Biochemist: Which surface does this minibinder cover on our target, an HTH hxlR-type domain-containing protein?

The target sequence is: MSLTMCTLGIHGAPMRYSEVSRNIPGVSQKMLTQTLRSLERDGMVRRTVTPVSPVRVDYELTDLGRSLYALIAQVRDWAHENADAVDHARATYDKL

The starting binder is: SLIQEIINGIETAKSLFERALYVAALFAVTSYNDQGSAGLEELRSAAKILSRYADNSPDIRRVLEGIEEEIRNA

The two are predicted to dock like this:
């Protein structure tokens, strides 16, 4: 789930199923389909069908989905910003 | 794959901090896969932070080595 959210969030535009799958090597089609369906049901992802030949289906984060993606991005920022503080705390602990 | 190793790390990490490090690695690899050279600085930043912890974690070392390979081939 977090990997799919991250993929869609970083891309920042609608992605075809094949594009999402390509950015997540080794995920089964069954798992990716189930994940996208769950995210759509939760209102995190919008699925758009364009009636052309062949039919075009695109996925993108909704505004709600982007708000959750922002929290995931903050975890990344937190790690970079706080590694020194963690190292210091660990060093203090390990002296005991 | 590198992404699979990172997902494994998120799921099995020994501490919340290591889990956060794997999230940072995930962001970096996903940015590079999507944006190419525009995401290269994210890869370098992830390698730098992971290198601080790789000596004590074989899992972090494998992820770091994968990221370094991507940087070399960029």
């Amino acid at each position: 789930m977090s990997l799919t959210m991250c993929t869609l969030g970083i891309h920042g535009a609608p992605m075809r199923y094949s594009e999402v799958s390509r950015n997540i090597p080794g995920v089964s089609q069954k798992m990716l389909t189930q994940t996208l369906r769950s995210l759509e049901r939760d209102g995190m992802v919008r699925r758009t069908v364009t009636p052309v030949s062949p039919v075009r289906v695109d996925y993108e984060l909704t505004d709600l989905g982007r708000s959750l993606y922002a929290l995931i991005a903050q975890v990344r920022d937190w790690a970079h910003e706080n590694a020194d503080a963690v190292d210091h705390a660990r060093a203090t602990y390990d002296k005991l | 794959s590198l992404i699979q190793e990172i997902i494994n790390g998120i799921e099995t990490a020994k501490s919340l901090f290591e889990r956060a490090l794997y999230v940072a690695a995930l962001f970096a690899v996903t940015s590079y896969n999507d944006q190419g050279s525009a995401g290269l600085e994210e890869l370098r930043s992830a390698a730098k932070i992971l290198s601080r912890y790789a000596d004590n974690s074989p899992d972090i070392r494998r992820v770091l080595e994968g990221i370094e390979e991507e940087i070399r081939n960029a």

Structural biologist: A mostly helical one, spanning target L3 to H11 and Y69 to R90. The binder's second helix lies across both stretches, flanked by its first and third. All structures and outcomes here are computed, not measured. Each candidate is compared with the template, the best design so far, and only an improvement is carried forward.

Biochemist: Does the D34S variant bind less well than the starting template?

Structural biologist: Yes, less well, by prediction. Binder D34, on helix 2, touches target I10 and hydrogen-bonds to H11. Serine may be too small to maintain that contact, though the candidate's placement is uncertain.

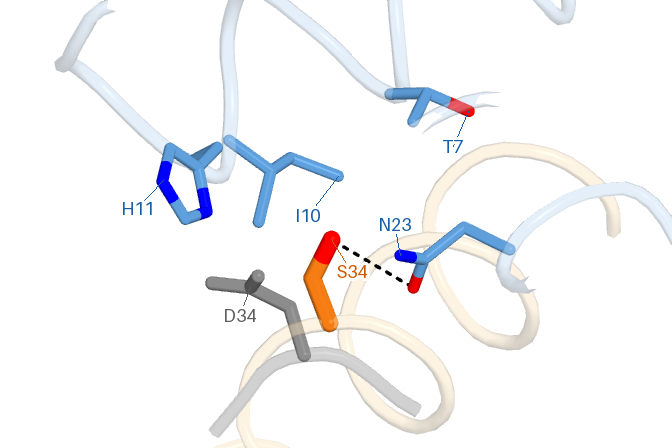
D34S, with the old side chain gray, the new one orange, and target T7, I10, H11 and N23 blue. These views use one predicted model apiece and draw its polar contacts as dashes; a bond that most other predictions lack is treated as absent in the text.

Biochemist: Is the binder improved by F27E+S31K?

Structural biologist: It appears not; predicted binding worsens. On helix 2, F27 nestles among target C6, I10, Y69, I72, A73 and R76, while S31 meets I10. Charges may suit this largely nonpolar patch poorly, but the docking is unreliable and the substitutions' effects are entangled.

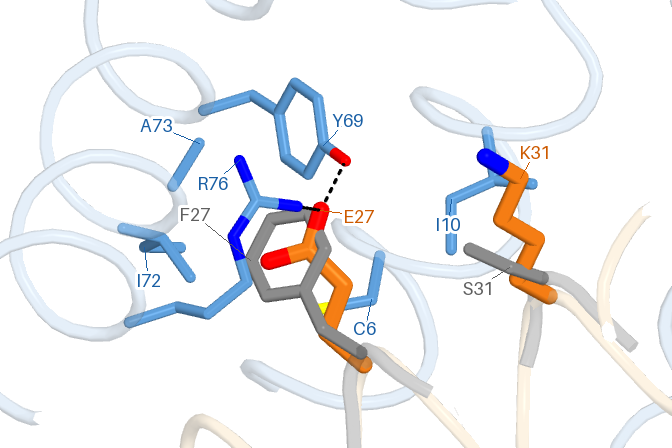
F27E+S31K with target C6, I10, Y69, I72, A73 and R76.

Biochemist: Before I put R52H on the order sheet, does it hurt binding?

Structural biologist: Yes, modelled binding suffers. From helix 3, R52 rests against target A83 and forms salt bridges with D84 and D87. Histidine, shorter and mostly uncharged, probably cannot replace them; its own contacts are unresolved.

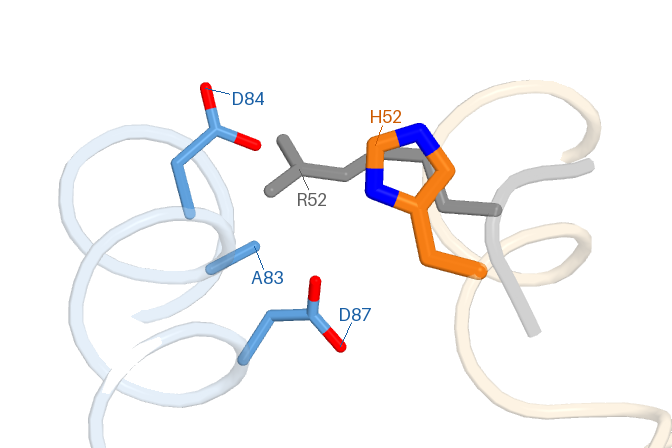
R52H with target A83, D84 and D87.

Biochemist: Will A24L+S45E let the binder engage more strongly?

Structural biologist: No, less strongly, as computed. Binder A24 on helix 2 sits against target R76, and S45 on helix 3 grazes target H80. Leucine might crowd the interface, but no dependable arrangement emerges, and either substitution could be responsible.

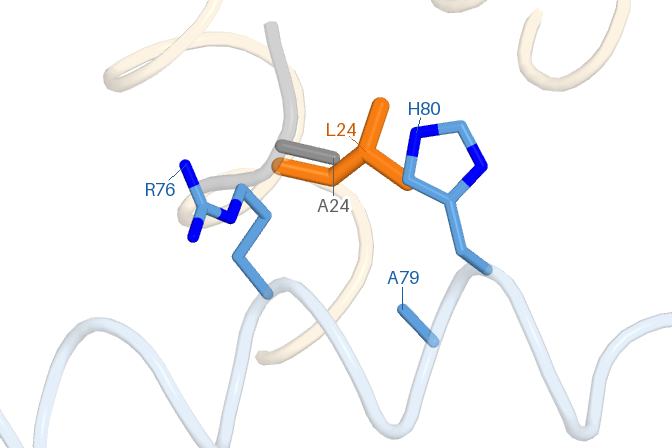
A24L with target R76, A79 and H80.

Biochemist: Does the E42W candidate bind less well than the template?

Structural biologist: Yes, it is predicted to. E42, on helix 3, forms a salt bridge with target R76. Where tryptophan would sit is unclear, but losing that charge pair is a plausible cause.

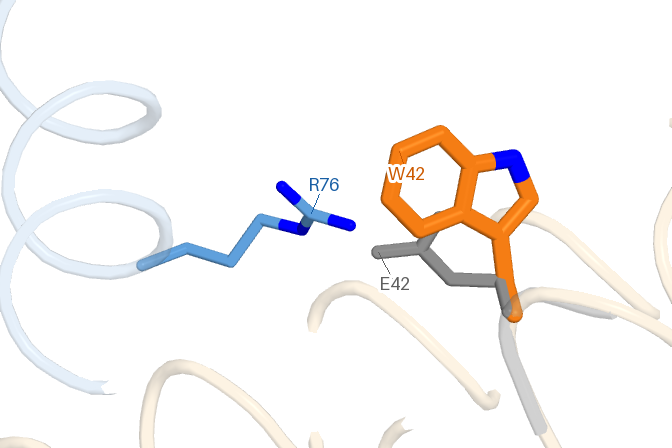
E42W laid onto the template's pose, with target R76.

Biochemist: Is the binder improved by I3L?

Structural biologist: It appears so in the model, and this becomes the template. Both side chains, on helix 1, touch the target's L3. Elsewhere, binder S15 gains a hydrogen bond to target R90, and binder L26 reaches target C6. Leucine's different branching may let the helices settle more favorably.

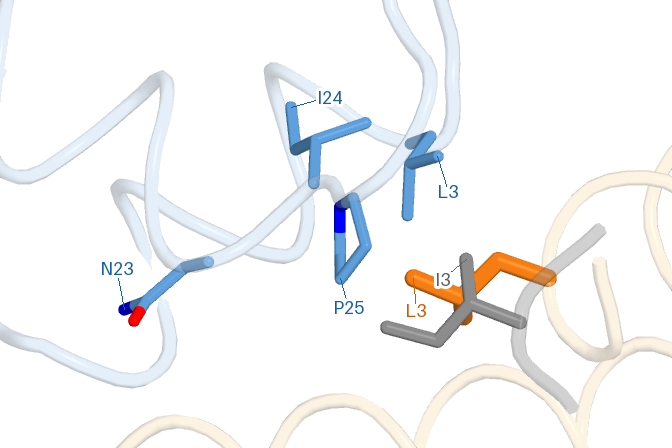
Binder I3L with target L3, N23, I24 and P25.

Biochemist: Before I order E42V, does it hurt binding?

Structural biologist: Yes, predicted binding suffers badly, and the binder cannot be placed reliably. Valine, like tryptophan, cannot form the salt bridge to target R76, which suggests that the missing charge matters whatever the size.

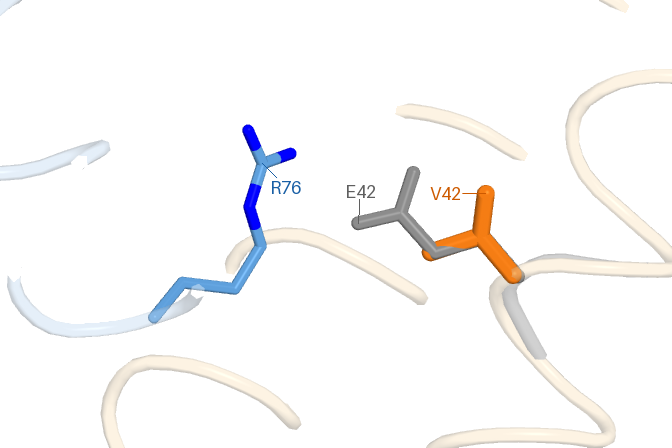
E42V superimposed on the template's pose, with target R76.

Biochemist: Will F27A let the binder engage more strongly?

Structural biologist: No, far less strongly, by prediction. Removing the ring presumably leaves a hollow between target C6 and I10 on one helix and Y69, I72 and A73 on another, although the resulting geometry is uncertain.

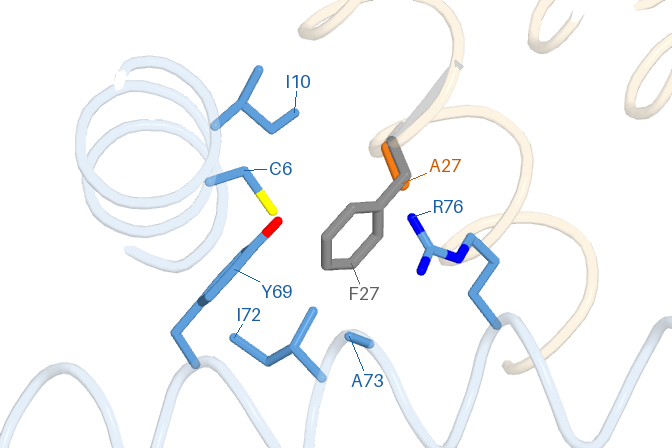
F27A with target C6, I10, Y69, I72, A73 and R76.

Biochemist: Does R52P bind less well than the template?

Structural biologist: Yes, far less well in the model, with no trustworthy docking. Proline cannot keep the salt bridges to target D84 and D87, and it may also distort helix 3.

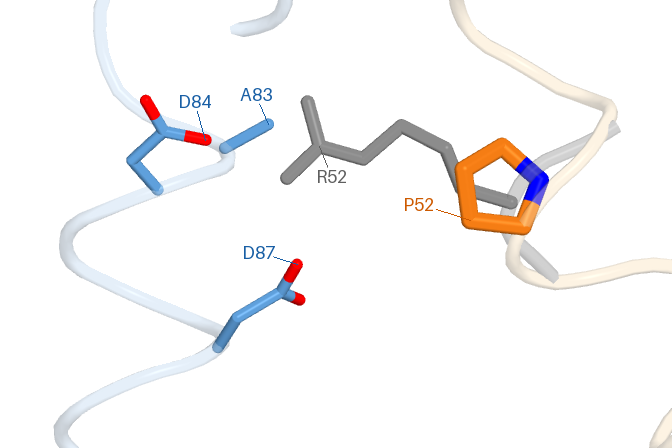
R52P laid onto the template's pose, with target A83, D84 and D87.

Biochemist: Is the binder improved by D34I?

Structural biologist: It appears so; computed binding improves, and the template takes I34. Aspartate's hydrogen bonds, by now to target H11 and N23, give way to isoleucine lying against T7, I10 and N23. Binder Q35 also gains contact with target I10. Taken with serine's result, this suggests that filling the space matters more than polarity.

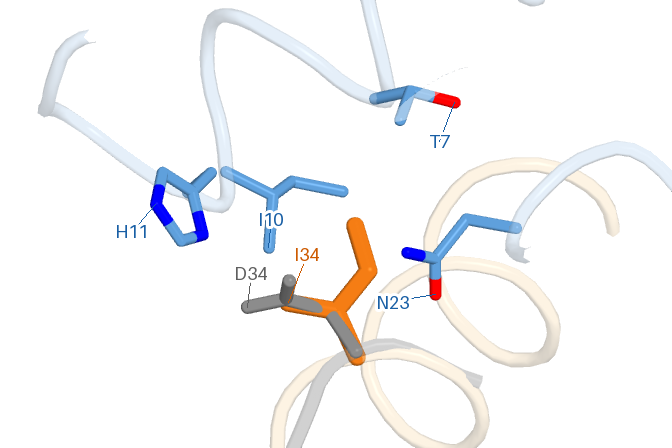
D34I with target T7, I10, H11 and N23.

Biochemist: Before F17W goes on the order sheet, does it hurt binding?

Structural biologist: Yes, expected binding suffers greatly. F17, on helix 2, lies against target W78, A83 and V86. Tryptophan keeps those neighbors and adds A79, so the contacts don't explain the drop.

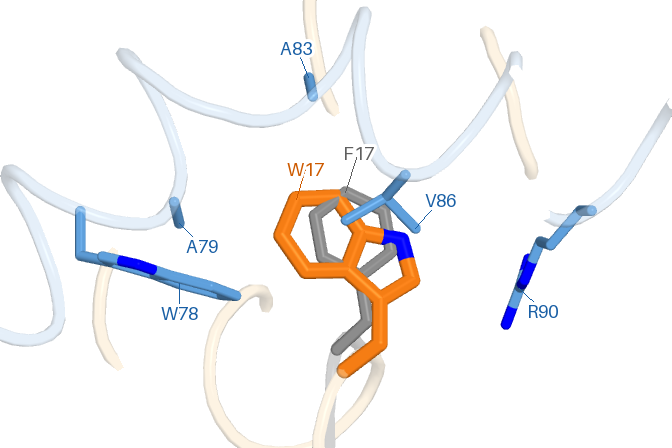
F17W with target W78, A79, A83, V86 and R90.

Biochemist: Will R52K let the binder engage more strongly?

Structural biologist: No, much less strongly, as modelled. Lysine keeps the salt bridge to target D84 but loses D87 and A83. Binder Y53 shifts its hydrogen bond from target D87 to the A83 backbone, while binder I49 picks up target A79. Positive charge alone seems insufficient; arginine's broad tip probably spans the two aspartates better.

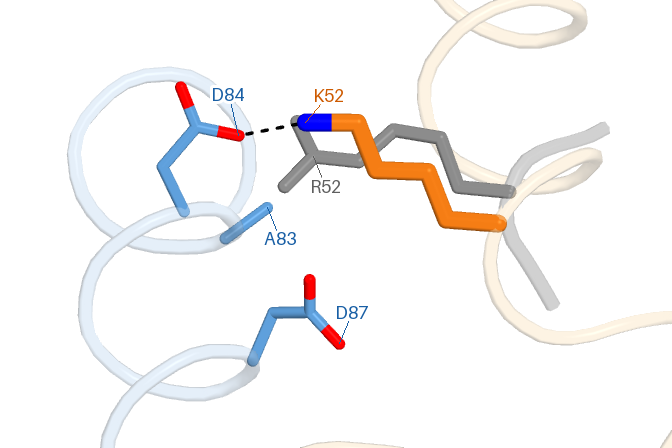
R52K with target A83, D84 and D87.

Biochemist: Does the S45R candidate bind less well than the template?

Structural biologist: No, it is predicted to bind better, and R45 is carried forward. Serine only brushes target H80, whereas arginine lies against it. The longer side chain probably closes a gap beside helix 3.

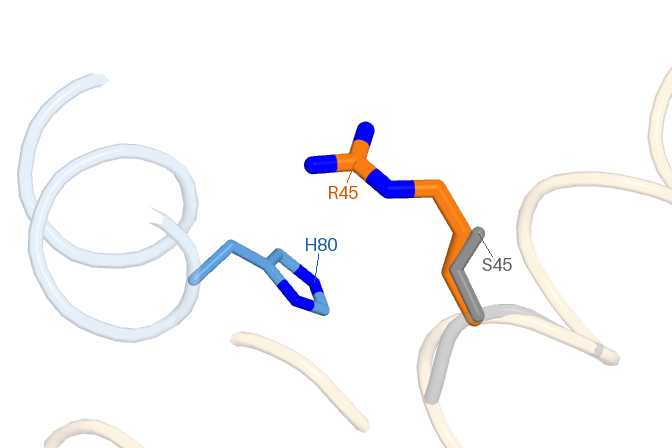
S45R with target H80.

Biochemist: Is the binder improved by F27E alone?

Structural biologist: It appears not; modelled binding worsens. Glutamate still touches target I10, hydrogen-bonds to Y69 and forms a salt bridge with R76, but gives up C6, I72 and A73. Other contacts shift too: binder R45 pairs with target D77 while approaching the like-charged R76. The polar gains apparently fail to repay the lost ring packing.

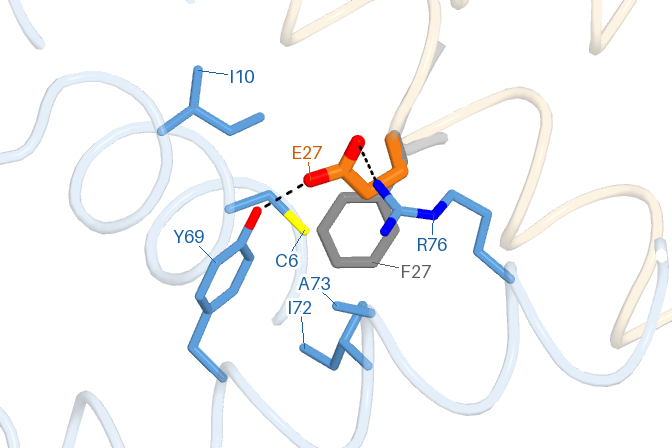
F27E with target C6, I10, Y69, I72, A73 and R76.

Biochemist: Before I order E42R+I49H, does it hurt binding?

Structural biologist: Yes, predicted binding suffers severely. Arginine would face target R76 with a like charge, and histidine replaces a nonpolar helix 3 contact with target H80 and A83. The complex is poorly defined, and I cannot divide the blame.

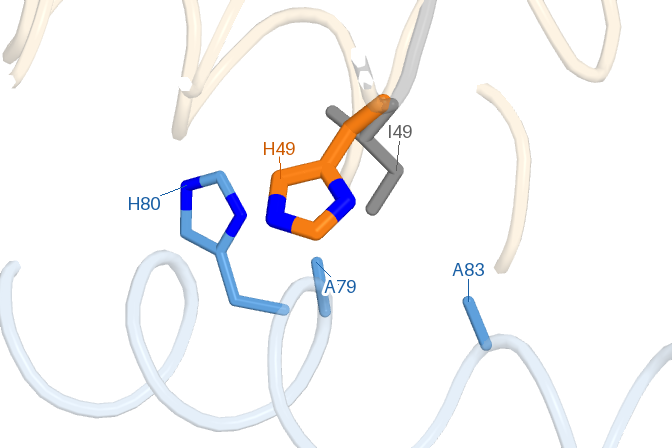
I49H, with the variant laid onto the template's pose, beside target A79, H80 and A83.

Biochemist: Will T30L let the binder engage more strongly?

Structural biologist: No, far less strongly, as computed. T30, on helix 2, fits against target C6, T7 and I10; leucine instead meets M1 and S2. Binder L3 loses target L3, and binder R45 loses target H80. The extra bulk seems to push the binder out of place.

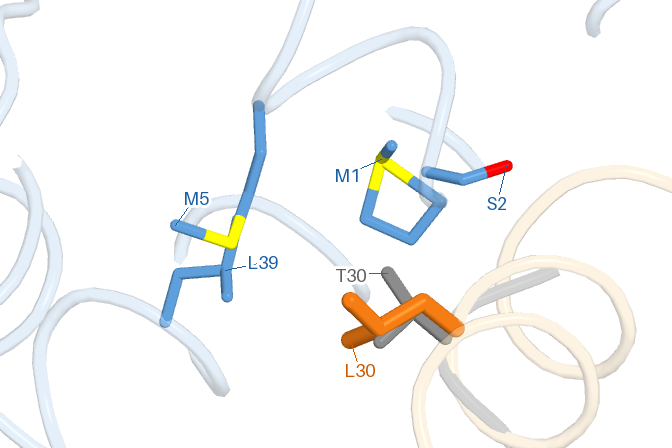
T30L, with the old binder laid onto the new pose, beside target M1, S2, M5 and L39.

Biochemist: Does T30M+E42Y bind less well than the template?

Structural biologist: Yes, far less well by prediction, and its position is unresolved. Methionine may overfill the space by target C6, T7 and I10, while tyrosine forfeits the salt bridge to R76. Both ideas fit earlier candidates, but neither is isolated here.

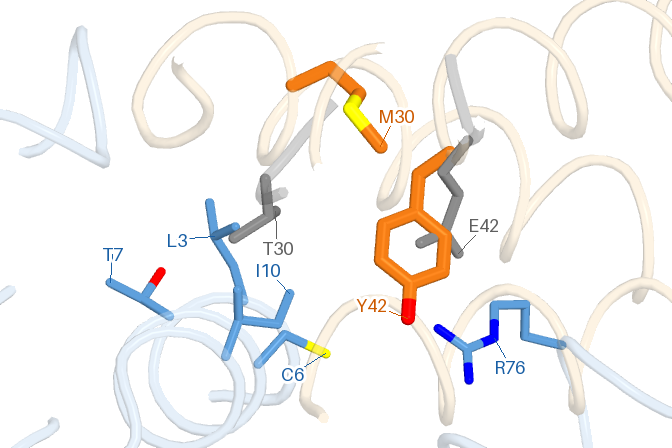
T30M+E42Y laid onto the template's pose, with target L3, C6, T7, I10 and R76.

Biochemist: Is the binder improved by N33Q?

Structural biologist: It appears not; predicted binding is about the same, so the template keeps N33. Either amide merely skims target N23 from helix 2, presumably leaving little to gain or lose.

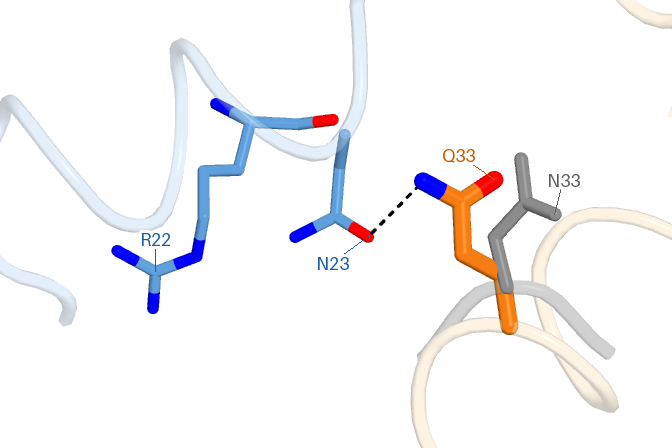
N33Q with target R22 and N23.

Biochemist: Before I put I7A+I49L on the order sheet, does it hurt binding?

Structural biologist: No, it actually helps in the model, and both substitutions are kept. On helix 1, alanine gives up I7's contact with target L3. On helix 3, L49 retains target H80 and trades A83 for A79. Binder S1 and Q4 gain hydrogen bonds to the backbones of target P25 and G26, respectively, and S1 replaces binder L3 against P25. Helix 1 may be reseating against that loop, but neither substitution can be credited alone.

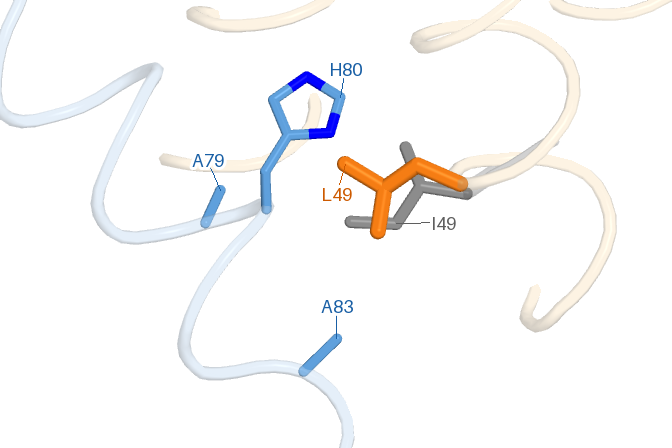
I49L with target A79, H80 and A83.

Biochemist: Which candidate is best overall?

Structural biologist: That one, carrying I3L+I7A+D34I+S45R+I49L. It is predicted to bind far better than the start, with a confidently modelled interface.

Its sequence is: SLLQEIANGIETAKSLFERALYVAALFAVTSYNIQGSAGLEELRRAAKLLSRYADNSPDIRRVLEGIEEEIRNA

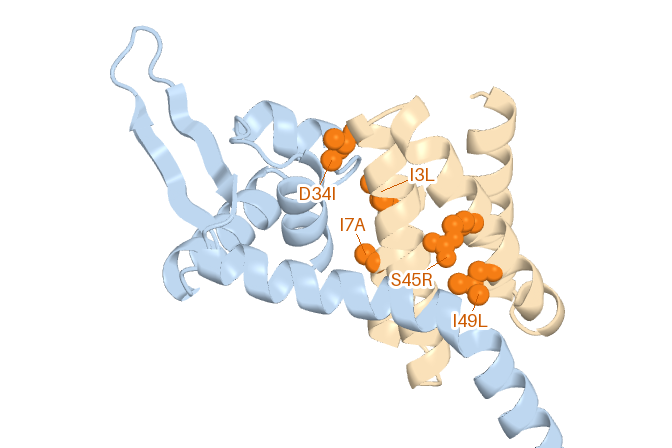
The final complex, with the target pale blue, the binder pale orange, and side chains that differ from the start as orange spheres.

Biochemist: So what does this target want from a binder?

Structural biologist: The predictions favor a closely fitted, largely nonpolar helix 2: phenylalanine at 27 between the target's helices, phenylalanine at 17 against target W78, compact threonine at 30, and isoleucine at 34 beside target T7 and I10.

On helix 3, they favor complementary charge and reach: glutamate at 42 for target R76, arginine at 52 for target D84 and D87, and arginine at 45 along target H80. Leucine suits binder position 3, while binder A7 and L49 are supported only as a pair.

They argue against shrinking or charging position 27, enlarging 17 or 30, placing serine at 34, removing the negative charge at 42, or replacing arginine at 52, even with lysine.